The target is an HDIG domain-containing metalloprotein from Eubacteriales.

Target sequence: MTVEKKLFHVIDDHLLHEKHPSAYLNEISVLPKFEKYPFNMLLDLKKTEQDPFHHPEGDVWNHTMLVIDEAAKRKMESVNPKVFMWAALLHDIGKPAATKLRRGK

Starting antibody Fv, numbered sequentially along each chain: VH: EVQLVESGGGLVQPGGSLRLSCAASGFTFSDYDMVWVRQAPGKGLEWVAFINRDGRSIYYADTMKGRFTISRDNSKNTLYLQMNSLRAEDTAVYYCTRSVLSTFSLDVWGQGTLVTVSS VL: DIQMTQSPSSLSASVGDRVTITCSASSSVPPVYWYQQKPGKSPKPWIYRTSNLYSGVPSRFSGSGSGTDFTLTISSLQPEDFATYYCQHTFAYEYTFGQGTKVEIK

Folding the sequences together gives this model.
Amino acid sequence: MTVEKKLFHVIDDHLLHEKHPSAYLNEISVLPKFEKYPFNMLLDLKKTEQDPFHHPEGDVWNHTMLVIDEAAKRKMESVNPKVFMWAALLHDIGKPAATKLRRGK
Amino acid sequence: EVQLVESGGGLVQPGGSLRLSCAASGFTFSDYDMVWVRQAPGKGLEWVAFINRDGRSIYYADTMKGRFTISRDNSKNTLYLQMNSLRAEDTAVYYCTRSVLSTFSLDVWGQGTLVTVSS
Amino acid sequence: DIQMTQSPSSLSASVGDRVTITCSASSSVPPVYWYQQKPGKSPKPWIYRTSNLYSGVPSRFSGSGSGTDFTLTISSLQPEDFATYYCQHTFAYEYTFGQGTKVEIK
């Protein structure tokens, strides 16, 4: 099993089982192995915070981290908590290329 | 009060098999990931295997792949290590440990069970 | 994949000495963990997340570091501190220990 597949499973476990999954994501986001596809797509959310017109509360990465921690409080209300949490993590994955964070949730 | 107790160690010939057990008490076993760590006499700590709380994520050190199988029974609060095709270099004290997902620290250790592989 | 190398492998020191043990990773790692092990005993959790002492660990112990280089320091060595100390990290559910540093009385 590749390192990327193993890391996917670690992230999945944090999303499913932790009250604050952002803690792990912030911790690994600075590691060289997180810079590889597909995790580099998540890192691109940090680049979006350099947009001079994005929302004043910060970059898309920081918004995503707040969103997943808020979603973690509600994940047991979902029929499928895993899908719910991954949807929250990946919600803004397209924004670095297309949209400003002004609509960040 | 939180305890891990290993059992099943002993003397075995090369090529033989042993099954180690680890009984957990004093905490909700199904909420925790579990790890086996071993230590050869006079040597350092070496990771053996990992199993997450629901048993769906299982990983082994490269030197153990294909010979060792980690498993758990959450209804019995028990962790297992099936060791096959044992070799002299597998001689070690085997520790059952509890892993905390948020930190990956091994915060609870059993006393260990000695496995001796010798003709 | 990631190697953890402790320095020194062993050391001799006198009661009252300041002792520093290093743990170096071959590439950047998440925060590291330290364990104390006395002969014939199982390891004890000692320091978590690089710098936080577990309950019951004396304040003469401290941890620091980031990236590839981490240290455990004993400000004034006591007789009960003679033990082997291991660093550890985990990535992608793979656990890696340093080879250990044995601290002996001079």

All structures and binding effects described here are inferred by computation, not observed in experiments.

## Mutant 1

With VH S102R/VL P31Q, predicted affinity falls. VL Pro31 rests against target Glu27, which glutamine only grazes, while VH Arg102 is as marginal to target His14 and Glu18 as serine is. The looser VL contact may contribute to the loss, and the starting design remains the incumbent.

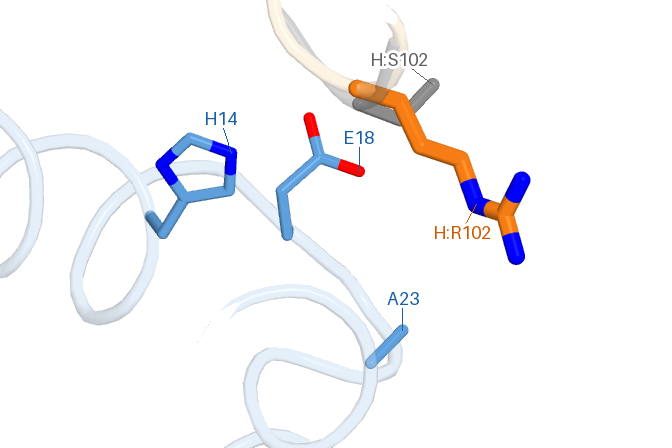
VH S102R near target His14, Glu18 and Ala23, with the old side chain gray, the new one orange and target residues blue. Here and below, any dashes link polar atoms that lie close in one sampled model; the discussion ignores those that don't recur across predictions.

## Mutant 2

VH R56M/VL Y93N sends computed binding down and is discarded. VL Tyr93 lies against target Val10 and Asp13 and hydrogen-bonds to the latter, whereas the shorter asparagine reaches only Val10. This loss probably outweighs any relief from removing the positive charge of VH Arg56 beside target Lys82.

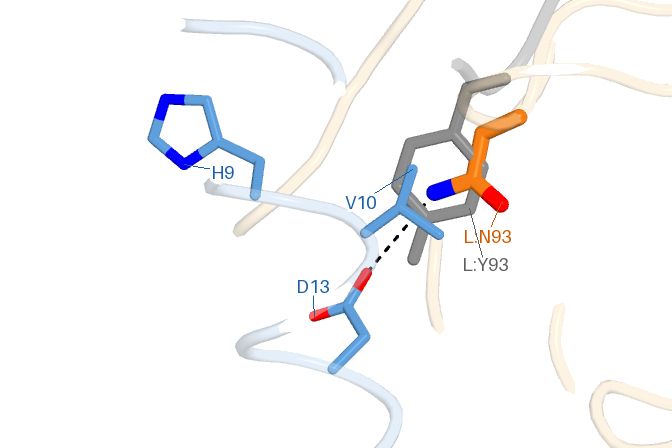
VL Y93N with target His9, Val10 and Asp13.

## Mutant 3

Predicted affinity falls sharply for VH N52D/VL P30D. In the incumbent, which stands, VH Asn52 hydrogen-bonds to target Asp13, and VL Pro30 sits against target Glu27 and Leu31. Each replacement would bring two carboxylates together, so repulsion is plausible, but the mutant cannot be placed reliably enough to read its contacts.

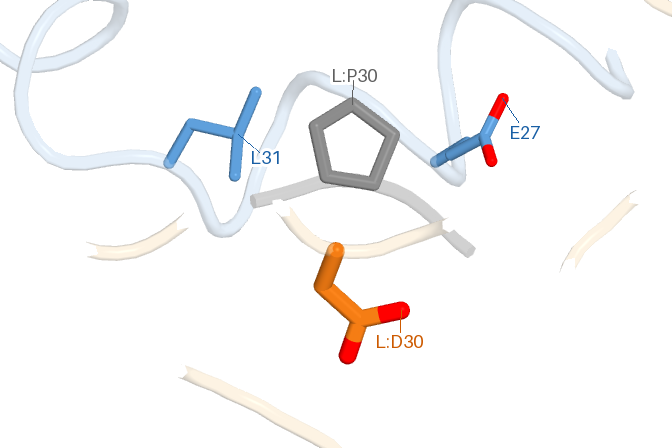
VL P30D with target Glu27 and Leu31.

## Mutant 4

Computed binding goes down with VH S102R/F104Y, and neither replacement is kept. VH Phe104 nestles among target Val10, His14 and Tyr24. Tyrosine adds a hydrogen bond to His14 but gives up Val10, while VH Arg102 merely brushes target Glu18. Both mutants carrying this arginine so far lose ground, though neither isolates its effect.

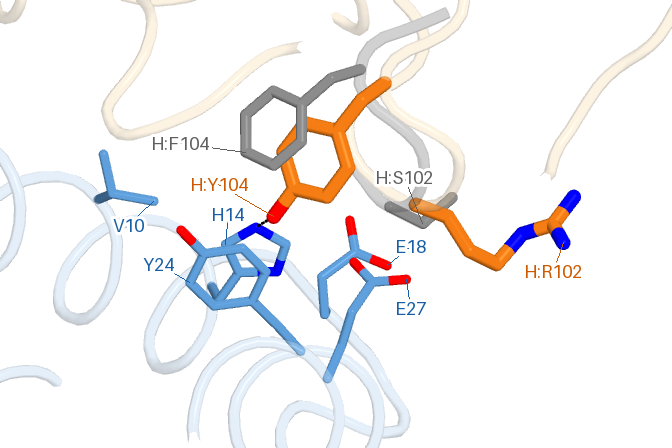
VH S102R/F104Y with target Val10, His14, Glu18 and Tyr24.

## Mutant 5

VH R56S/VL E94D leaves predicted affinity about the same, so the incumbent stays. Although shorter than glutamate, VL Asp94 preserves the salt bridge to target Lys6, suggesting that charge matters more than length here. VH Ser56 removes a positive charge near target Lys82 but makes no lasting contact of its own.

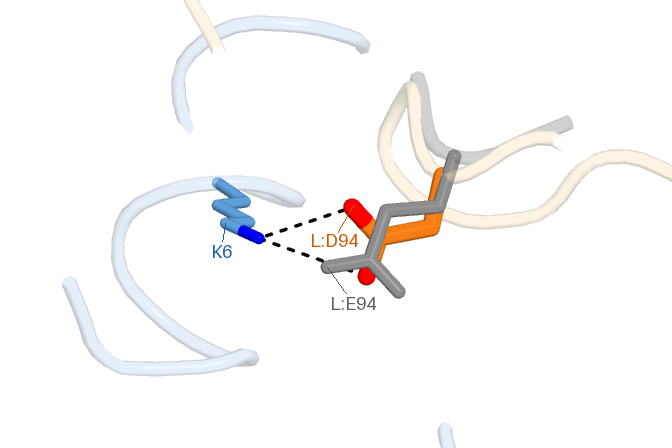
VL E94D beside target Lys6.

## Mutant 6

With VH S57Y/I58T, computed binding goes up, and this mutant becomes the incumbent. VH Ser57 scarcely reaches target His9 and Asp13, whereas tyrosine lies against both and hydrogen-bonds to target Asp12. A broad ring with a polar tip seems well suited to this polar helix face. VH position 58 has no persistent contact with either side chain, so tyrosine is the likelier contributor, although the two are not tested separately.

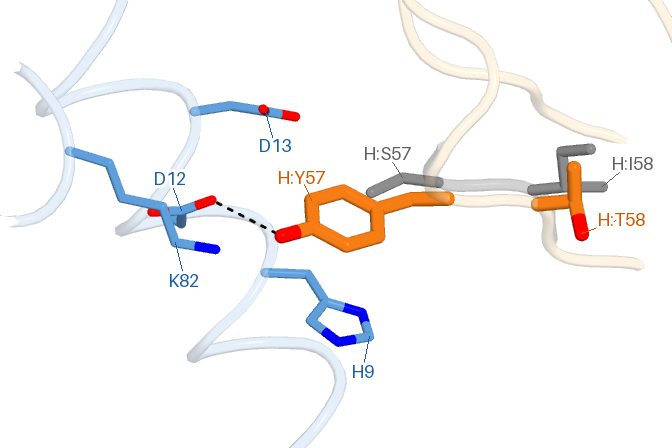
VH S57Y/I58T with target His9, Asp12 and Asp13.

## Mutant 7

VH D54E/R56E raises predicted affinity, and both replacements are carried forward. At VH position 56, reversing the charge turns a likely repulsion from target Lys82 into a salt bridge. VH Glu54 reaches target His17 with a hydrogen bond that the shorter aspartate lacks. These gains apparently outweigh the cost of placing the glutamates near target Asp12 and Asp13.

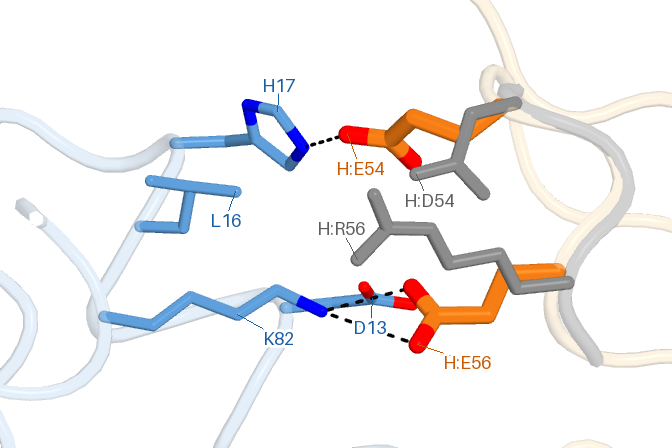
VH D54E/R56E with target Asp13, His17 and Lys82.

## Mutant 8

Computed binding hardly moves with VH E54L/Y59H, which is not retained. VH Leu54 exchanges the hydrogen bond to target His17 for packing and removes a negative charge near target Asp13, though VH Glu56 now lies near that aspartate. VH His59 keeps tyrosine's contacts with target Met1 and Lys6 and its hydrogen bond to target His9. Some additional packing along this helix brings no clear benefit.

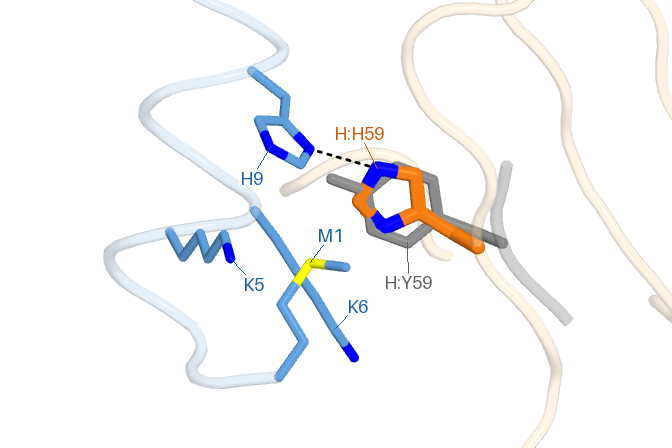
VH Y59H with target Met1, Lys6 and His9.

## Mutant 9

For VH V100P/F104E, predicted affinity is essentially unchanged, and the incumbent holds. VH Glu104 only skims target Val10, His14 and Tyr24, which phenylalanine covers, and VH Leu101 loses its backbone hydrogen bond to His14. Neither residue at VH position 100 engages the target consistently. The contacts do not explain why these losses are tolerated.

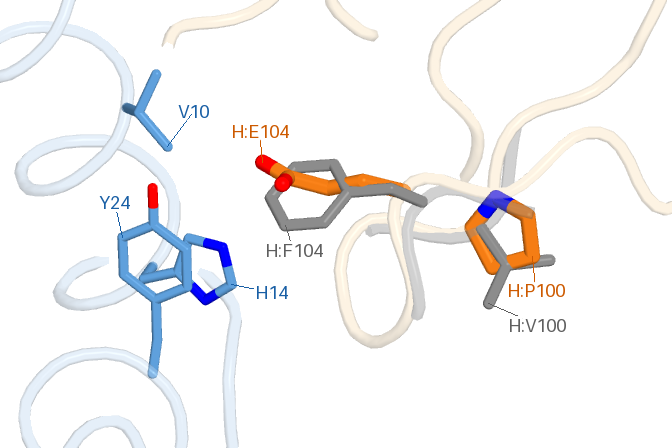
VH V100P/F104E with target Val10, His14 and Tyr24.

## Mutant 10

VH Y57D/F104L drives computed binding far down and is rejected. VH Asp57 loses tyrosine's packing and hydrogen bond, and its charge probably suits target Asp12 and Asp13 poorly. The nearby links from VH Asn52 to target Asp13 and from VH Glu56 to target Lys82 also disappear. VH Leu104 retains only target Tyr24, but the apparent tolerance of glutamate there points to VH position 57 as the larger problem.

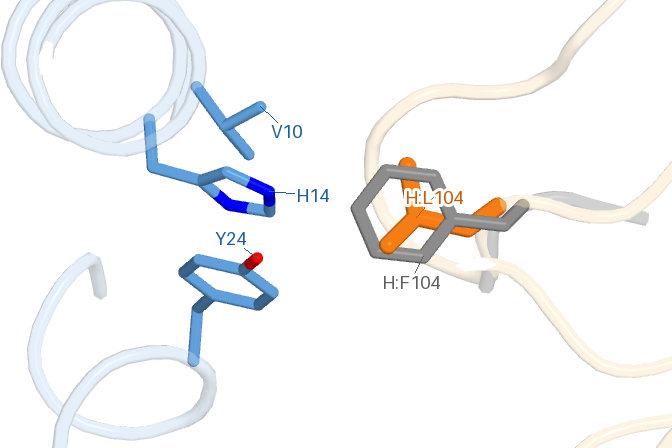
VH F104L with target Val10, His14 and Tyr24.

## Mutant 11

Predicted affinity rises with VL P30L/P31N, making it the new incumbent. VL Leu30 keeps proline's contacts with target Glu27 and Leu31, while VL Asn31 turns simple packing against Glu27 into a hydrogen bond. An amide is a natural partner for a carboxylate, and leucine may fit the neighbouring nonpolar surface better. Either or both could account for the gain.

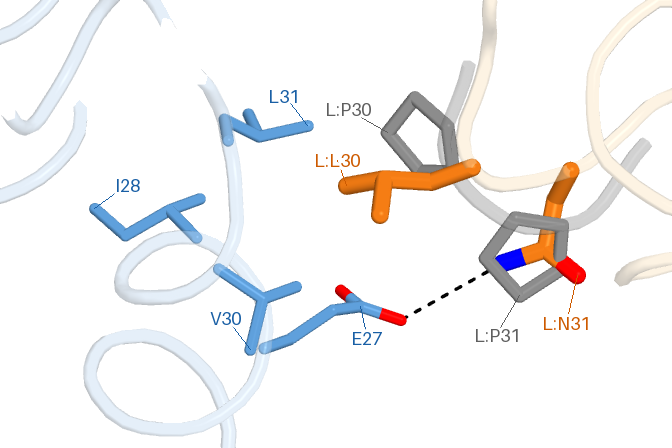
VL P30L/P31N with target Glu27, Ile28, Val30 and Leu31.

## Mutant 12

With VH Y57N/VL L30R, predicted affinity falls steeply, and the pair is dropped. VH Asn57 still meets target His9 but loses the contact with Asp13 and the hydrogen bond to Asp12. VL Arg30 touches target Glu27 without forming a salt bridge and lets go of target Leu31. Weakening two patches at once may explain the size of the fall.

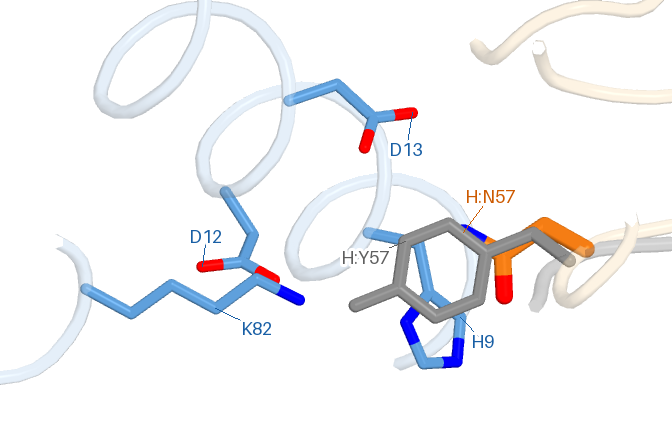
VH Y57N with target His9, Asp12 and Asp13.

## Mutant 13

VH S102T/VL R49K keeps computed binding roughly level and does not displace the incumbent. VL Lys49 maintains arginine's salt bridge to target Glu27, so either cation seems to serve. VH Thr102 gains a hydrogen bond to target Glu18, perhaps worth little more than the bonds to water it would replace.

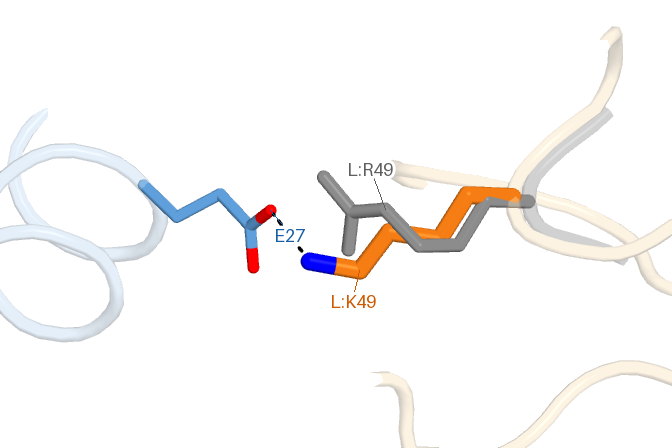
VL R49K beside target Glu27.

## Mutant 14

Computed binding goes down for VH R53V/VL L30S, which is set aside. VH Val53 still leans on target His17, as arginine does, but the small, polar VL Ser30 keeps only target Glu27 and loses target Leu31. As in mutant 12, that missing nonpolar contact is a plausible cause, though the VH replacement may share responsibility.

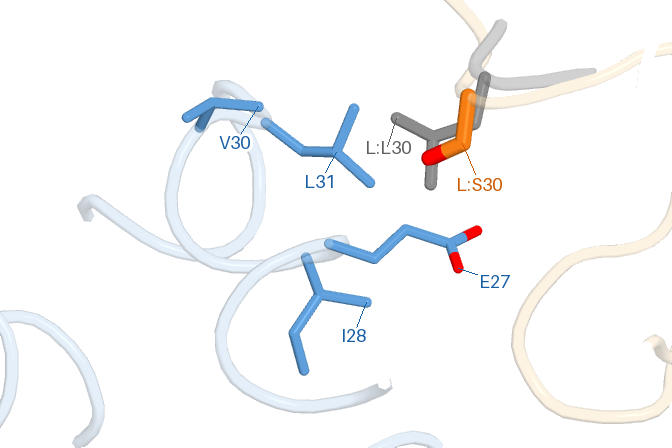
VL L30S with target Glu27, Ile28, Val30 and Leu31.

## Mutant 15

VH E56R/Y57S lowers predicted affinity, leaving the incumbent in place. Neither restored starting residue holds a stable contact. The salt bridge to target Lys82 and the tyrosine's hold on target His9, Asp12 and Asp13 vanish, as does the hydrogen bond from VH Asn52 to Asp13. This agrees with the reading of mutants 6 and 7.

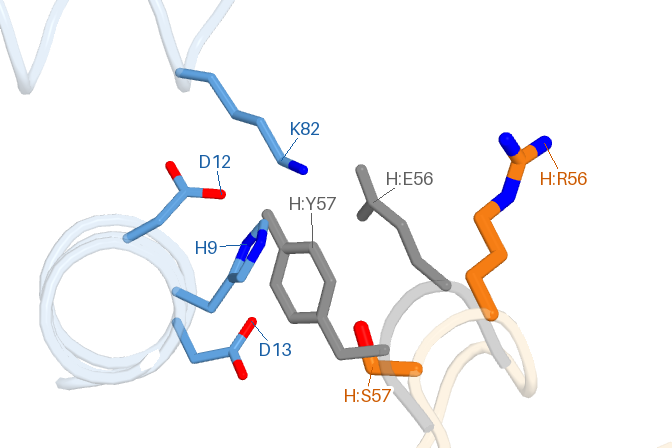
VH E56R/Y57S with target His9, Asp12, Asp13 and Lys82.

## What the predictions favor

The best design overall is mutant 11, which carries VH D54E/R56E/S57Y/I58T and VL P30L/P31N. Its predicted affinity is far above that of the starting design, and its interface is modelled with confidence.

Final sequence: VH: EVQLVESGGGLVQPGGSLRLSCAASGFTFSDYDMVWVRQAPGKGLEWVAFINREGEYTYYADTMKGRFTISRDNSKNTLYLQMNSLRAEDTAVYYCTRSVLSTFSLDVWGQGTLVTVSS VL: DIQMTQSPSSLSASVGDRVTITCSASSSVLNVYWYQQKPGKSPKPWIYRTSNLYSGVPSRFSGSGSGTDFTLTISSLQPEDFATYYCQHTFAYEYTFGQGTKVEIK

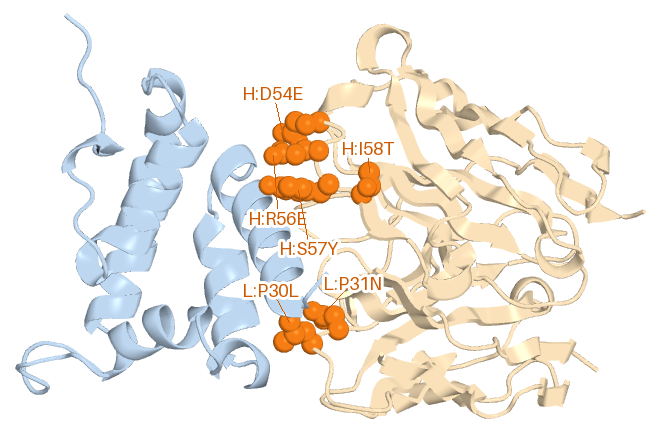
The final complex, with the target pale blue, the binder pale orange and side chains that differ from the start as orange spheres.

Because every mutant carries two replacements, preferences at single positions remain inferences. Along the target helix bearing His9 to Asp13, the predictions favor tyrosines at VH 57 and VL 93, where they both pack and hydrogen-bond, and a neutral asparagine at VH 52. Against target Glu27 and Leu31, they favor a nonpolar residue such as leucine at VL 30, paired with a hydrogen-bond donor at VL 31. They also favor complementary charges: acids at VH 56 and VL 94 for target Lys82 and Lys6, respectively, and a base at VL 49 for target Glu27.

VH Leu101 and VL Phe91 supply further packing but are never varied, while VH 54 and 59 appear to accept alternatives and the evidence at VH 104 is mixed. The predictions disfavor small polar residues in place of the tyrosines at VH 57 and VL 93, charged or polar residues at VL 30, aspartate at VH 52 and, more tentatively, arginine at VH 102.